# Side-chain swaps in a minibinder against muconolactone delta-isomerase

The target was muconolactone delta-isomerase from Pseudomonadota.

Target sequence: MQYLVLTSLDAAAPSDVVLAGLESEHQQVRELYGASVLRQIWRREDRRGAVLLFEVTSETEVSSYPEKLPLALAGAVKVYLLVPLGPHAALAGNAN

Starting binder sequence: SGFSPRVERRLKKLIREAIKYRGDREKALRLLERVYDVIVEEYGTDLPLEEFARALLNFVGRIVRESGVDSSEEGIRRLTDRIVNVLILFFFY

Computed backbone of the complex, before any changes:
């Protein structure tokens, strides 16, 4: 099951916490990508946050991942959208 | 600081405006986007994180202090951190 996640900037934390969170965030993203849990991450071109695509087996599992990322824990970003995704009818007949 | 005098004047003006409109989240963010654009125009996007963040903290901190919007050291630090965090996240998030 794929899930789309959107984050937005909050920027309320002390700067040293945000800086440390950035380093940890990049490391955690690489780990989740290598484990095929995170399939893609994009920087939003409006500078307001990120978009993430998760692939997991349960909604319970995915609902915790975005909020446990270091920048969310640090209070630098907030998760404001989590949407389950399925195949679009225009691509019917493709492997899932 | 690390900025040329011309760049410094442009950034200072925009940051003063962002401080003035700090109660209006969208307007403050758009002013900080213009700060981002000025920095990118002059220096590009490939900036060393820790050195750049330190320079921003010092530069913005002076501007916040000179603005007089808060006389307490904690208030000055909080507003400085919020402005700098937005800019750092524009570059590195």
């Amino acid at each position: 099951m794929q899930y789309l996640v959107l984050t937005s900037l909050d920027a309320a934390a002390p700067s040293d916490v945000v800086l440390a969170g950035l380093e940890s965030e990049h490391q955690q993203v690489r780990e989740l990508y290598g484990a095929s849990v995170l399939r893609q991450i994009w920087r939003r071109e409006d500078r307001r946050g990120a978009v993430l695509l998760f692939e997991v087996t349960s909604e319970t599992e995915v609902s915790s991942y975005p909020e446990k990322l270091p920048l969310a824990l640090a209070g630098a970003v907030k998760v404001y959208l989590l949407v389950p995704l399925g195949p679009h009818a225009a691509l019917a007949g493709n492997a899932n | 600081s690390g900025f040329s005098p011309r760049v410094e004047r442009r950034l200072k003006k925009l940051i003063r405006e962002a401080i003035k409109y700090r109660g209006d989240r969208e307007k403050a963010l758009r002013l900080l986007e213009r700060v981002y654009d000025v920095i990118v125009e002059e220096y590009g996007t490939d900036l060393p994180l820790e050195e750049f963040a330190r320079a921003l903290l010092n530069f913005v901190g002076r501007i916040v202090r000179e603005s007089g919007v808060d006389s307490s050291e904690e208030g000055i630090r909080r507003l400085t951190d919020r402005i700098v965090n937005v800019l750092i996240l524009f570059f590195f998030y």

All structures and binding effects described here were predicted by computation, and none was measured.

## Glu26→Gln/Asp81→Glu

In the starting binder, Glu26 on helix 2 grazed target Arg48, while Asp81 on helix 4 lay against target Pro14 and Ser15 and hydrogen-bonded to the serine. Swapping both left predicted affinity essentially unchanged. Glu81 kept the same neighbours and bonded to the Ser15 backbone, suggesting that a longer acid could do the same job. The starting sequence remained the working design.

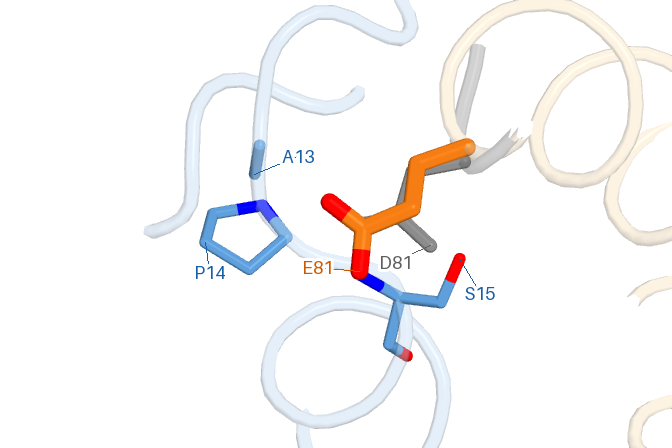
Asp81→Glu beside target Ala13, Pro14 and Ser15, with the old side chain gray, the new one orange and target residues blue. In every panel, a dashed line is a polar contact in that particular model; a bond that most other predictions lack is treated as absent in the text.

## Glu26→Leu/Phe92→His

Binder Glu26 was next replaced along with Phe92, which rested on target Leu22 and made a backbone hydrogen bond to target His26. The predicted effect was negative. His92 retained both interactions and Leu26 had no stable partner, but binder Tyr36 lost its hydrogen bond to target Arg47. That loss, or a more polar ring against leucine, may have been responsible.

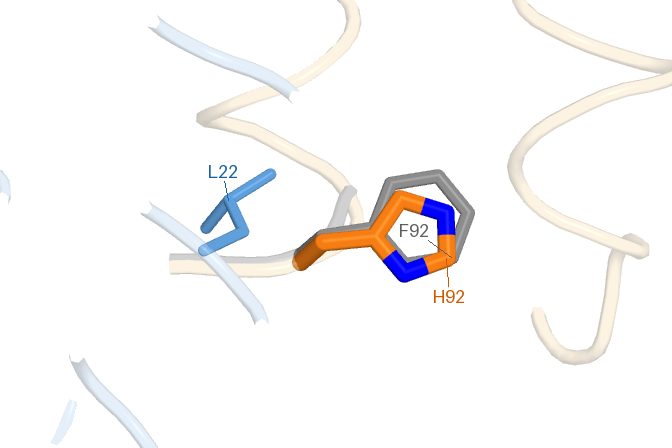
Phe92→His beside target Leu22.

## Leu49→Met/Leu79→Ile

Leu49, on binder helix 3, touched target Leu19, whereas Leu79 on helix 4 had no lasting target contact. This mutant was a better predicted binder and became the working design. Met49 reached both Leu19 and Leu22 of the target, and binder Leu57 and Leu89 gained contacts with target Ser15 and Leu22, respectively. Flexible methionine plausibly covered the hydrophobic helix face more fully, although Ile79, still outside the interface, could have contributed indirectly.

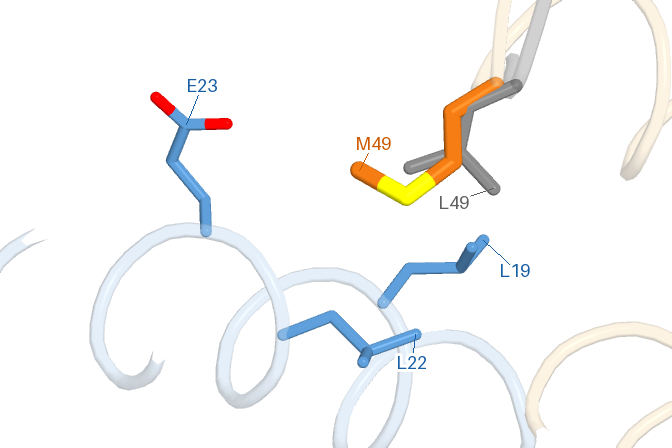
Leu49→Met with target Leu19, Leu22 and Glu23.

## Glu33→Gln/Phe90→Val

Binder Glu33 formed a salt bridge from helix 2 to target Arg48, and Phe90 on helix 4 leaned on target Leu9 and Arg47. Predicted affinity decreased with these swaps. Gln33 instead touched Arg47 and bonded to the backbone of target Asp46, while Val90 reached only Arg47. Binder Asp81 also lost its packing. Removing the charge or shrinking the hydrophobic side chain could each explain the decline.

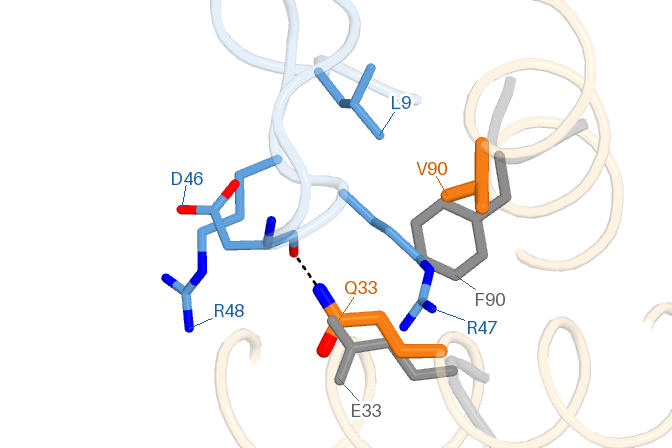
Phe90→Val and Glu33→Gln among target Leu9, Asp46, Arg47 and Arg48.

## Leu57→Ala/Leu89→Phe

On binder helix 3, Leu57 met target Ser15, while Leu89 on helix 4 nestled among target Leu9, Val18 and Leu22. The pair of swaps was expected to reduce affinity. Ala57 fell out of contact, and Phe89 kept Leu9 but otherwise turned to target Leu71, Ala76 and Val77. Binder Phe90 and Phe92 lost hydrophobic contacts, so the larger ring may have displaced its neighbours.

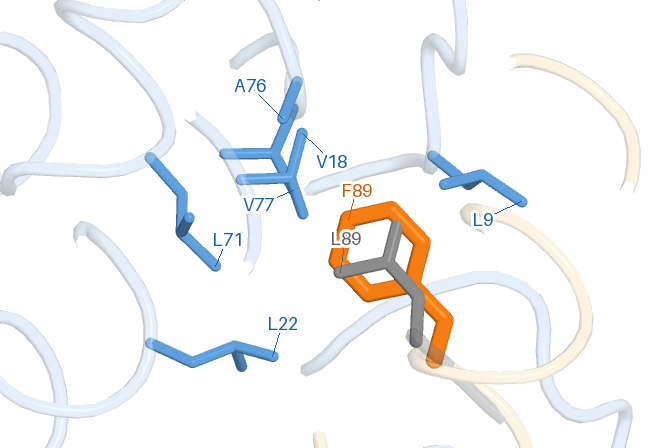
Leu89→Phe with target Leu9, Val18, Leu22, Leu71, Ala76 and Val77.

## Arg62→Met/Ile88→Asp

Binder Arg62, on helix 3, had no regular target partner, and Ile88 on helix 4 sat against target Leu19. The predicted effect was strongly negative, and the mutant could not be placed reliably on the target. The cost of burying a carboxylate against leucine was a likely cause, though the two swaps were not separated.

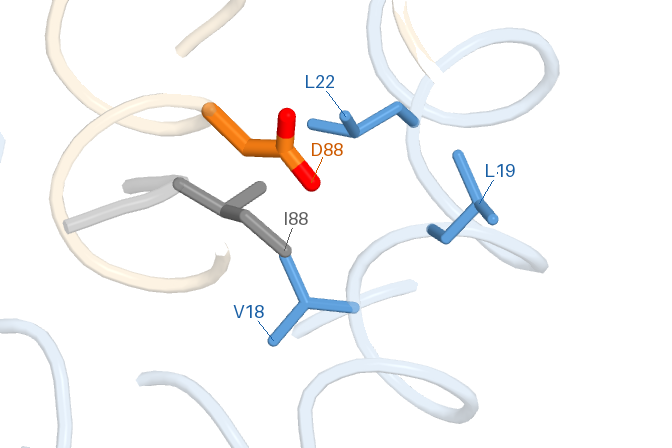
Ile88→Asp near target Val18, Leu19 and Leu22.

## Arg82→Gln/Phe92→Gln

Both swaps lay on binder helix 4, where Arg82 brushed target Ala11 and Ala12, and Phe92 engaged target Leu22 and His26. Predicted affinity decreased sharply, leaving no trustworthy model of the complex. As with the earlier histidine, a polar side chain at position 92 may have been a poor cover for Leu22.

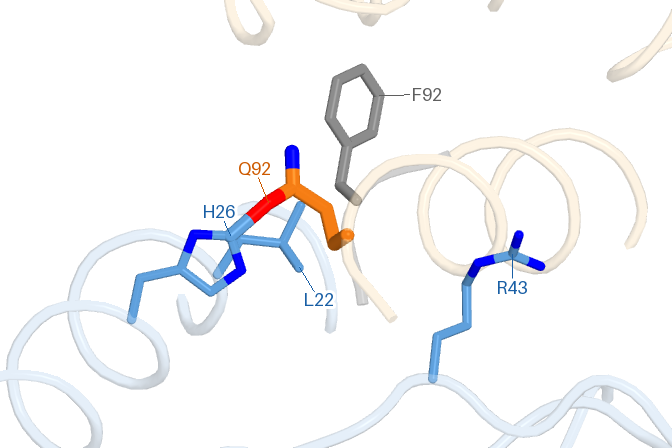
Phe92→Gln with target Leu22, His26 and Arg43.

## Leu29→Asp/Leu57→Ser

Leu29 on binder helix 2 lay along target Arg48, and binder Leu57 touched target Ser15. Making both polar gave a poorer predicted binder. Each new residue only skimmed its former partner, although the backbone of binder Phe90 gained a hydrogen bond to target Arg43. Asp29 formed no salt bridge with Arg48, so its charge apparently did not repay the lost packing.

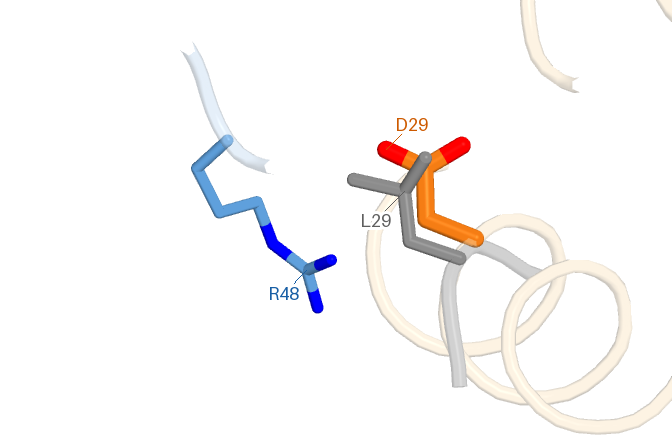
Leu29→Asp beside target Arg48.

## Glu33→Leu/Tyr93→Met

Binder Glu33 paired with target Arg48, while the terminal Tyr93 hydrogen-bonded to target Thr7 and contacted target Gly49, Ala50, Leu71 and Val77. These swaps had a negative predicted effect. Leu33 rested on target Arg47, and Met93 retained only Leu71. The loss of the salt bridge, the tyrosine hydroxyl and the broad ring could all have mattered.

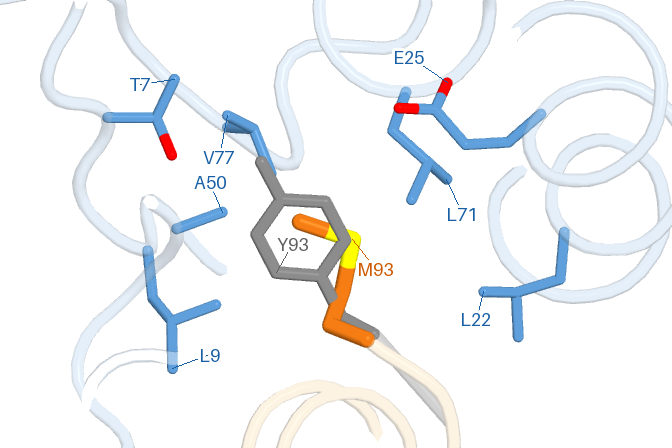
Tyr93→Met with nearby target residues including Thr7, Ala50, Leu71 and Val77.

## Leu47→Lys/Gly61→Ala

Neither binder Leu47, in a loop, nor binder Gly61, in helix 3, touched the target consistently. Predicted affinity increased greatly, and this mutant became the working design.

The new residues also lacked stable target contacts, but the binder shifted. Its Arg25 left the backbone of target Leu9 to hydrogen-bond with the backbones of target Asp46 and Arg47, despite approaching the like charge of target Arg48. Binder Leu29 and Glu33 both let go of Arg48. Direct contacts at the swapped sites did not explain the gain. Alanine may have steadied the helix, or lysine may have suited the loop better.

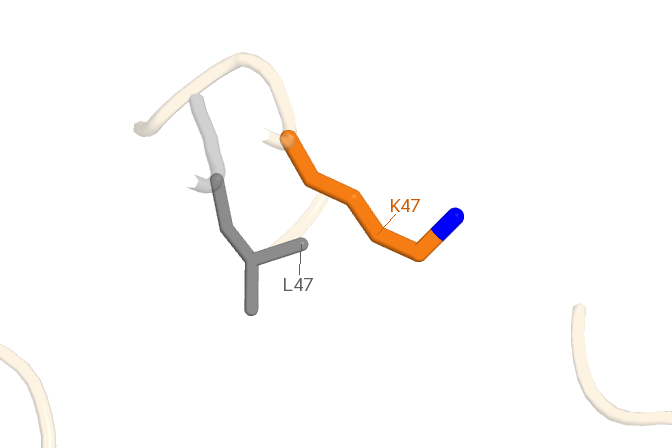
Leu47→Lys, with the old binder superimposed on the new pose and no target residue near enough to draw.

## Asp81→Lys/Phe90→Arg

In the new working design, Asp81 touched target Pro14 and hydrogen-bonded to both the side chain and backbone of target Ser15, while Phe90 lay on target Arg47. The mutant was a far poorer predicted binder, with no dependable bound arrangement. Lysine could not have accepted hydrogen bonds as aspartate did at the start of the target helix, and Arg90 may have repelled Arg47.

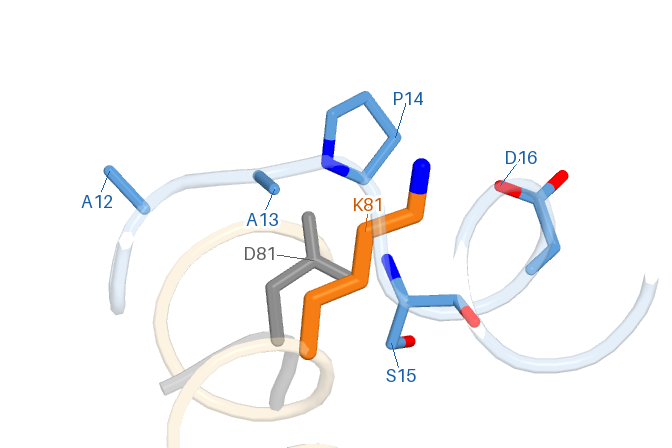
Asp81→Lys, overlaid on the earlier design's pose, with target residues Ala12 through Asp16.

## Tyr21→Asn/Met49→Leu

Tyr21 on binder helix 1 made no persistent target contact, whereas Met49 now touched target Leu22 and Glu23. These swaps were expected to reduce affinity substantially. Neither Asn21 nor Leu49 held on to the target. This fitted an advantage for methionine's reach, but leucine had served in the starting binder, so damage to the fold from losing Tyr21 was also possible.

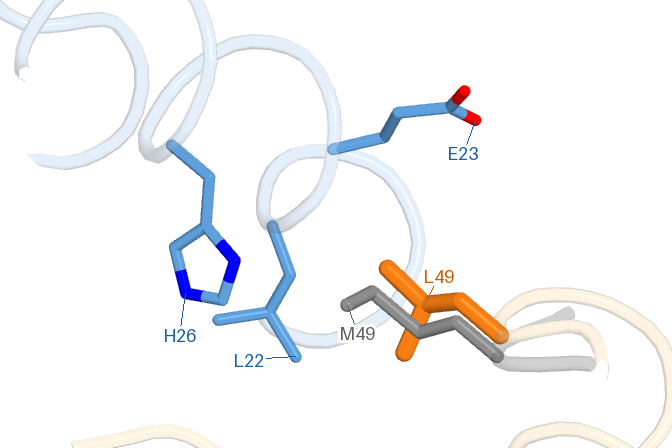
Met49→Leu with target Leu22, Glu23 and His26.

## Arg82→Phe/Leu89→Gly

Binder Arg82 was in marginal contact with target Ala11, and Leu89 fitted against target Leu9, Arg47 and Arg48. A large decrease in predicted affinity followed. Phe82 settled on Ala11, but Gly89 scarcely reached Leu9, and binder Arg25 lost its bonds to the target backbone. New contacts, including a salt bridge from binder Glu26 to Arg48, did not compensate. Glycine probably left a gap and may have loosened helix 4.

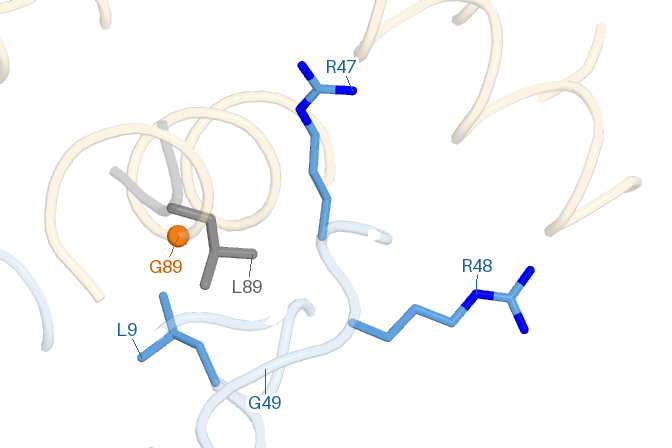
Leu89→Gly with target Leu9, Arg47, Arg48 and Gly49.

## Arg25→Tyr/Phe92→Lys

From binder helix 2, Arg25 bonded to the backbones of target Asp46 and Arg47, while Phe92 met target Leu22 and His26. The predicted effect was markedly negative. The binder moved, neither new residue kept a target partner, and binder Leu29, Met49 and Leu57 lost contacts too. Removing a polar anchor and a hydrophobic one together probably unseated it.

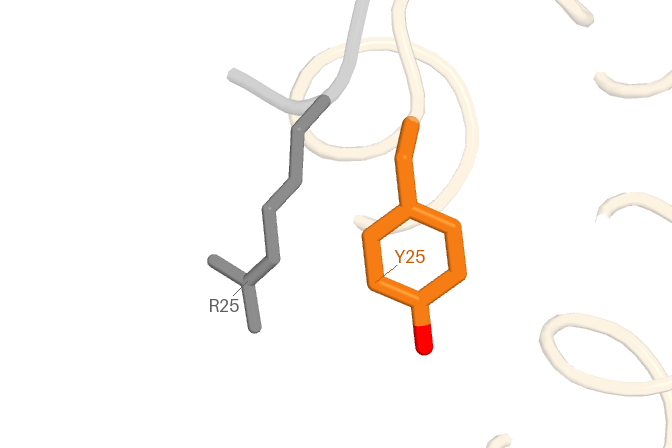
Arg25→Tyr, with the old binder superimposed on the new pose and no target residue within drawing range.

## Arg25→Ile/Glu33→Leu

Binder Arg25, with its bonds to the target loop, was swapped together with Glu33, which by now only grazed target Arg47. Predicted affinity decreased steeply, and no convincing complex emerged. An isoleucine side chain cannot donate hydrogen bonds, which offered one explanation, although Leu33 had also appeared in an earlier mutant with lower predicted affinity.

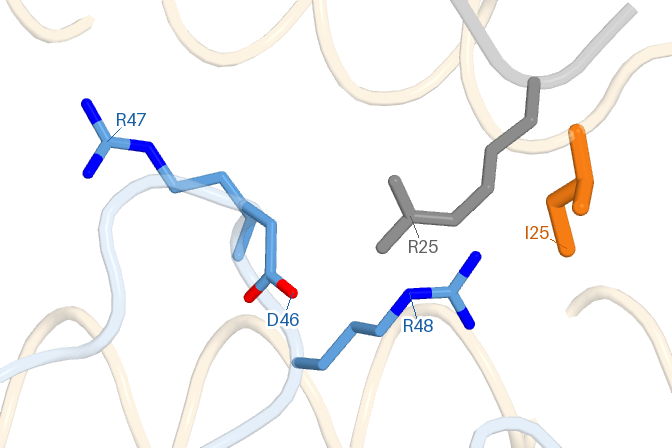
Arg25→Ile, overlaid on the earlier design's pose, with target Asp46, Arg47 and Arg48.

## Asp81→Leu/Phe92→Glu

Along binder helix 4, Asp81 engaged target Pro14 and Ser15, and Phe92 engaged target Leu22 and His26. The result was a much poorer predicted binder whose position on the target was uncertain. Both swaps seemed mismatched, since one put a hydrocarbon at a hydrogen-bonding site and the other a charge against leucine.

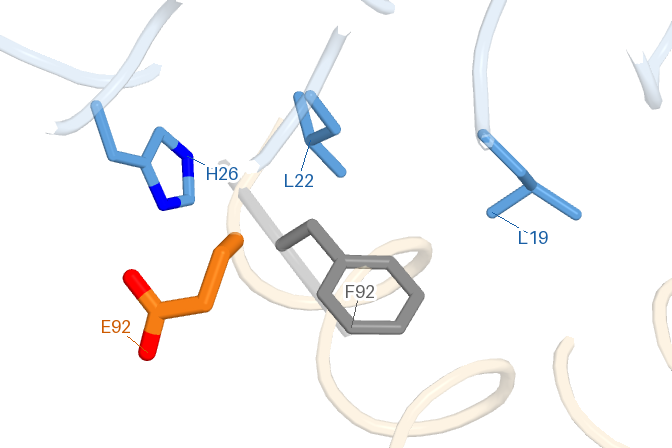
Phe92→Glu near target Leu19, Leu22 and His26.

## Ile88→Asn/Phe90→Gly

Binder Ile88 was seated among target Val18, Leu19 and Leu22, and Phe90 against target Arg47. Predicted affinity decreased. The binder adopted a different orientation, in which Asn88 had no stable contact and Gly90 only brushed target Leu22 and Arg48. The loss of hydrophobic bulk from helix 4 was the likely cause.

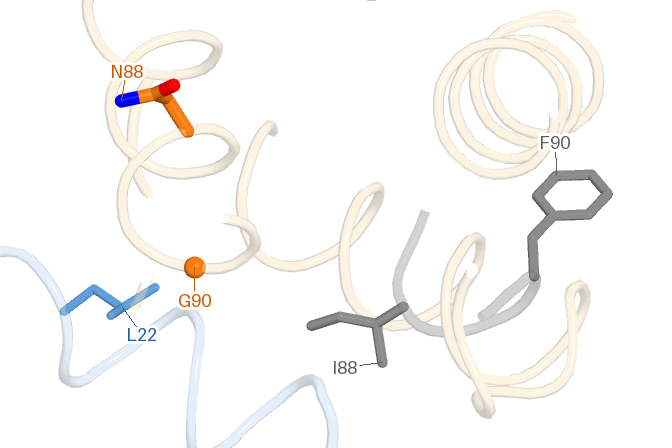
Ile88→Asn and Phe90→Gly near target Leu22, with the old binder superimposed on the new pose.

## The resulting design and the target's preferences

The best design carried Leu47→Lys/Leu49→Met/Gly61→Ala/Leu79→Ile and was a far better predicted binder than the starting sequence.

Final binder sequence: SGFSPRVERRLKKLIREAIKYRGDREKALRLLERVYDVIVEEYGTDKPMEEFARALLNFVARIVRESGVDSSEEGIRRITDRIVNVLILFFFY

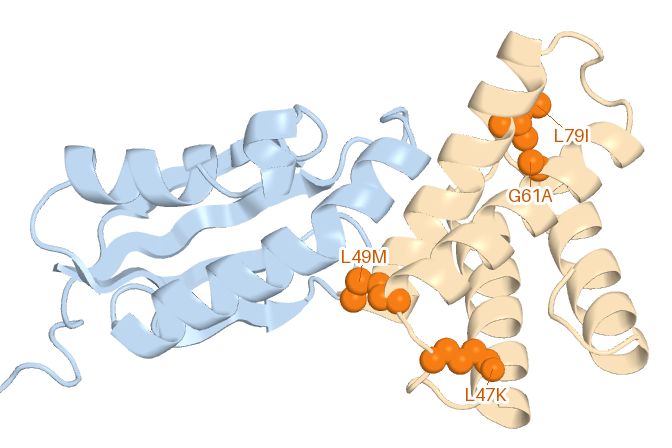
The whole final complex, with the target pale blue, the binder pale orange and side chains that differ from the start as orange spheres.

The predictions favored a hydrophobic face against target Leu9, Val18, Leu19 and Leu22, supplied by binder Ile88, Leu89 and Phe92 on helix 4 and Met49, Ala53 and Leu57 on helix 3. Beside it, binder Leu29 and Phe90 covered target Arg47, and the aromatic Tyr93 lay against target Arg43, Gly49 and Ala50.

They also favored polar groups directed at the target backbone: an acid at binder position 81 for target Ser15, and arginine at position 25 for target Asp46 and Arg47. Binder Asn85 bonded to the backbones of target Asp10, Ala11 and Ala13 but was never varied. Outside the interface, the binder's Lys47 and Ala61 were favored as a pair.

The changes to avoid, by these predictions, were polar or charged residues at binder positions 88 and 92, glycine or phenylalanine at 89, small or positive residues at 90, and removal of the hydrogen-bonding groups at 25 and 81. Because every mutant carried two swaps, each preference at a single position remained an inference.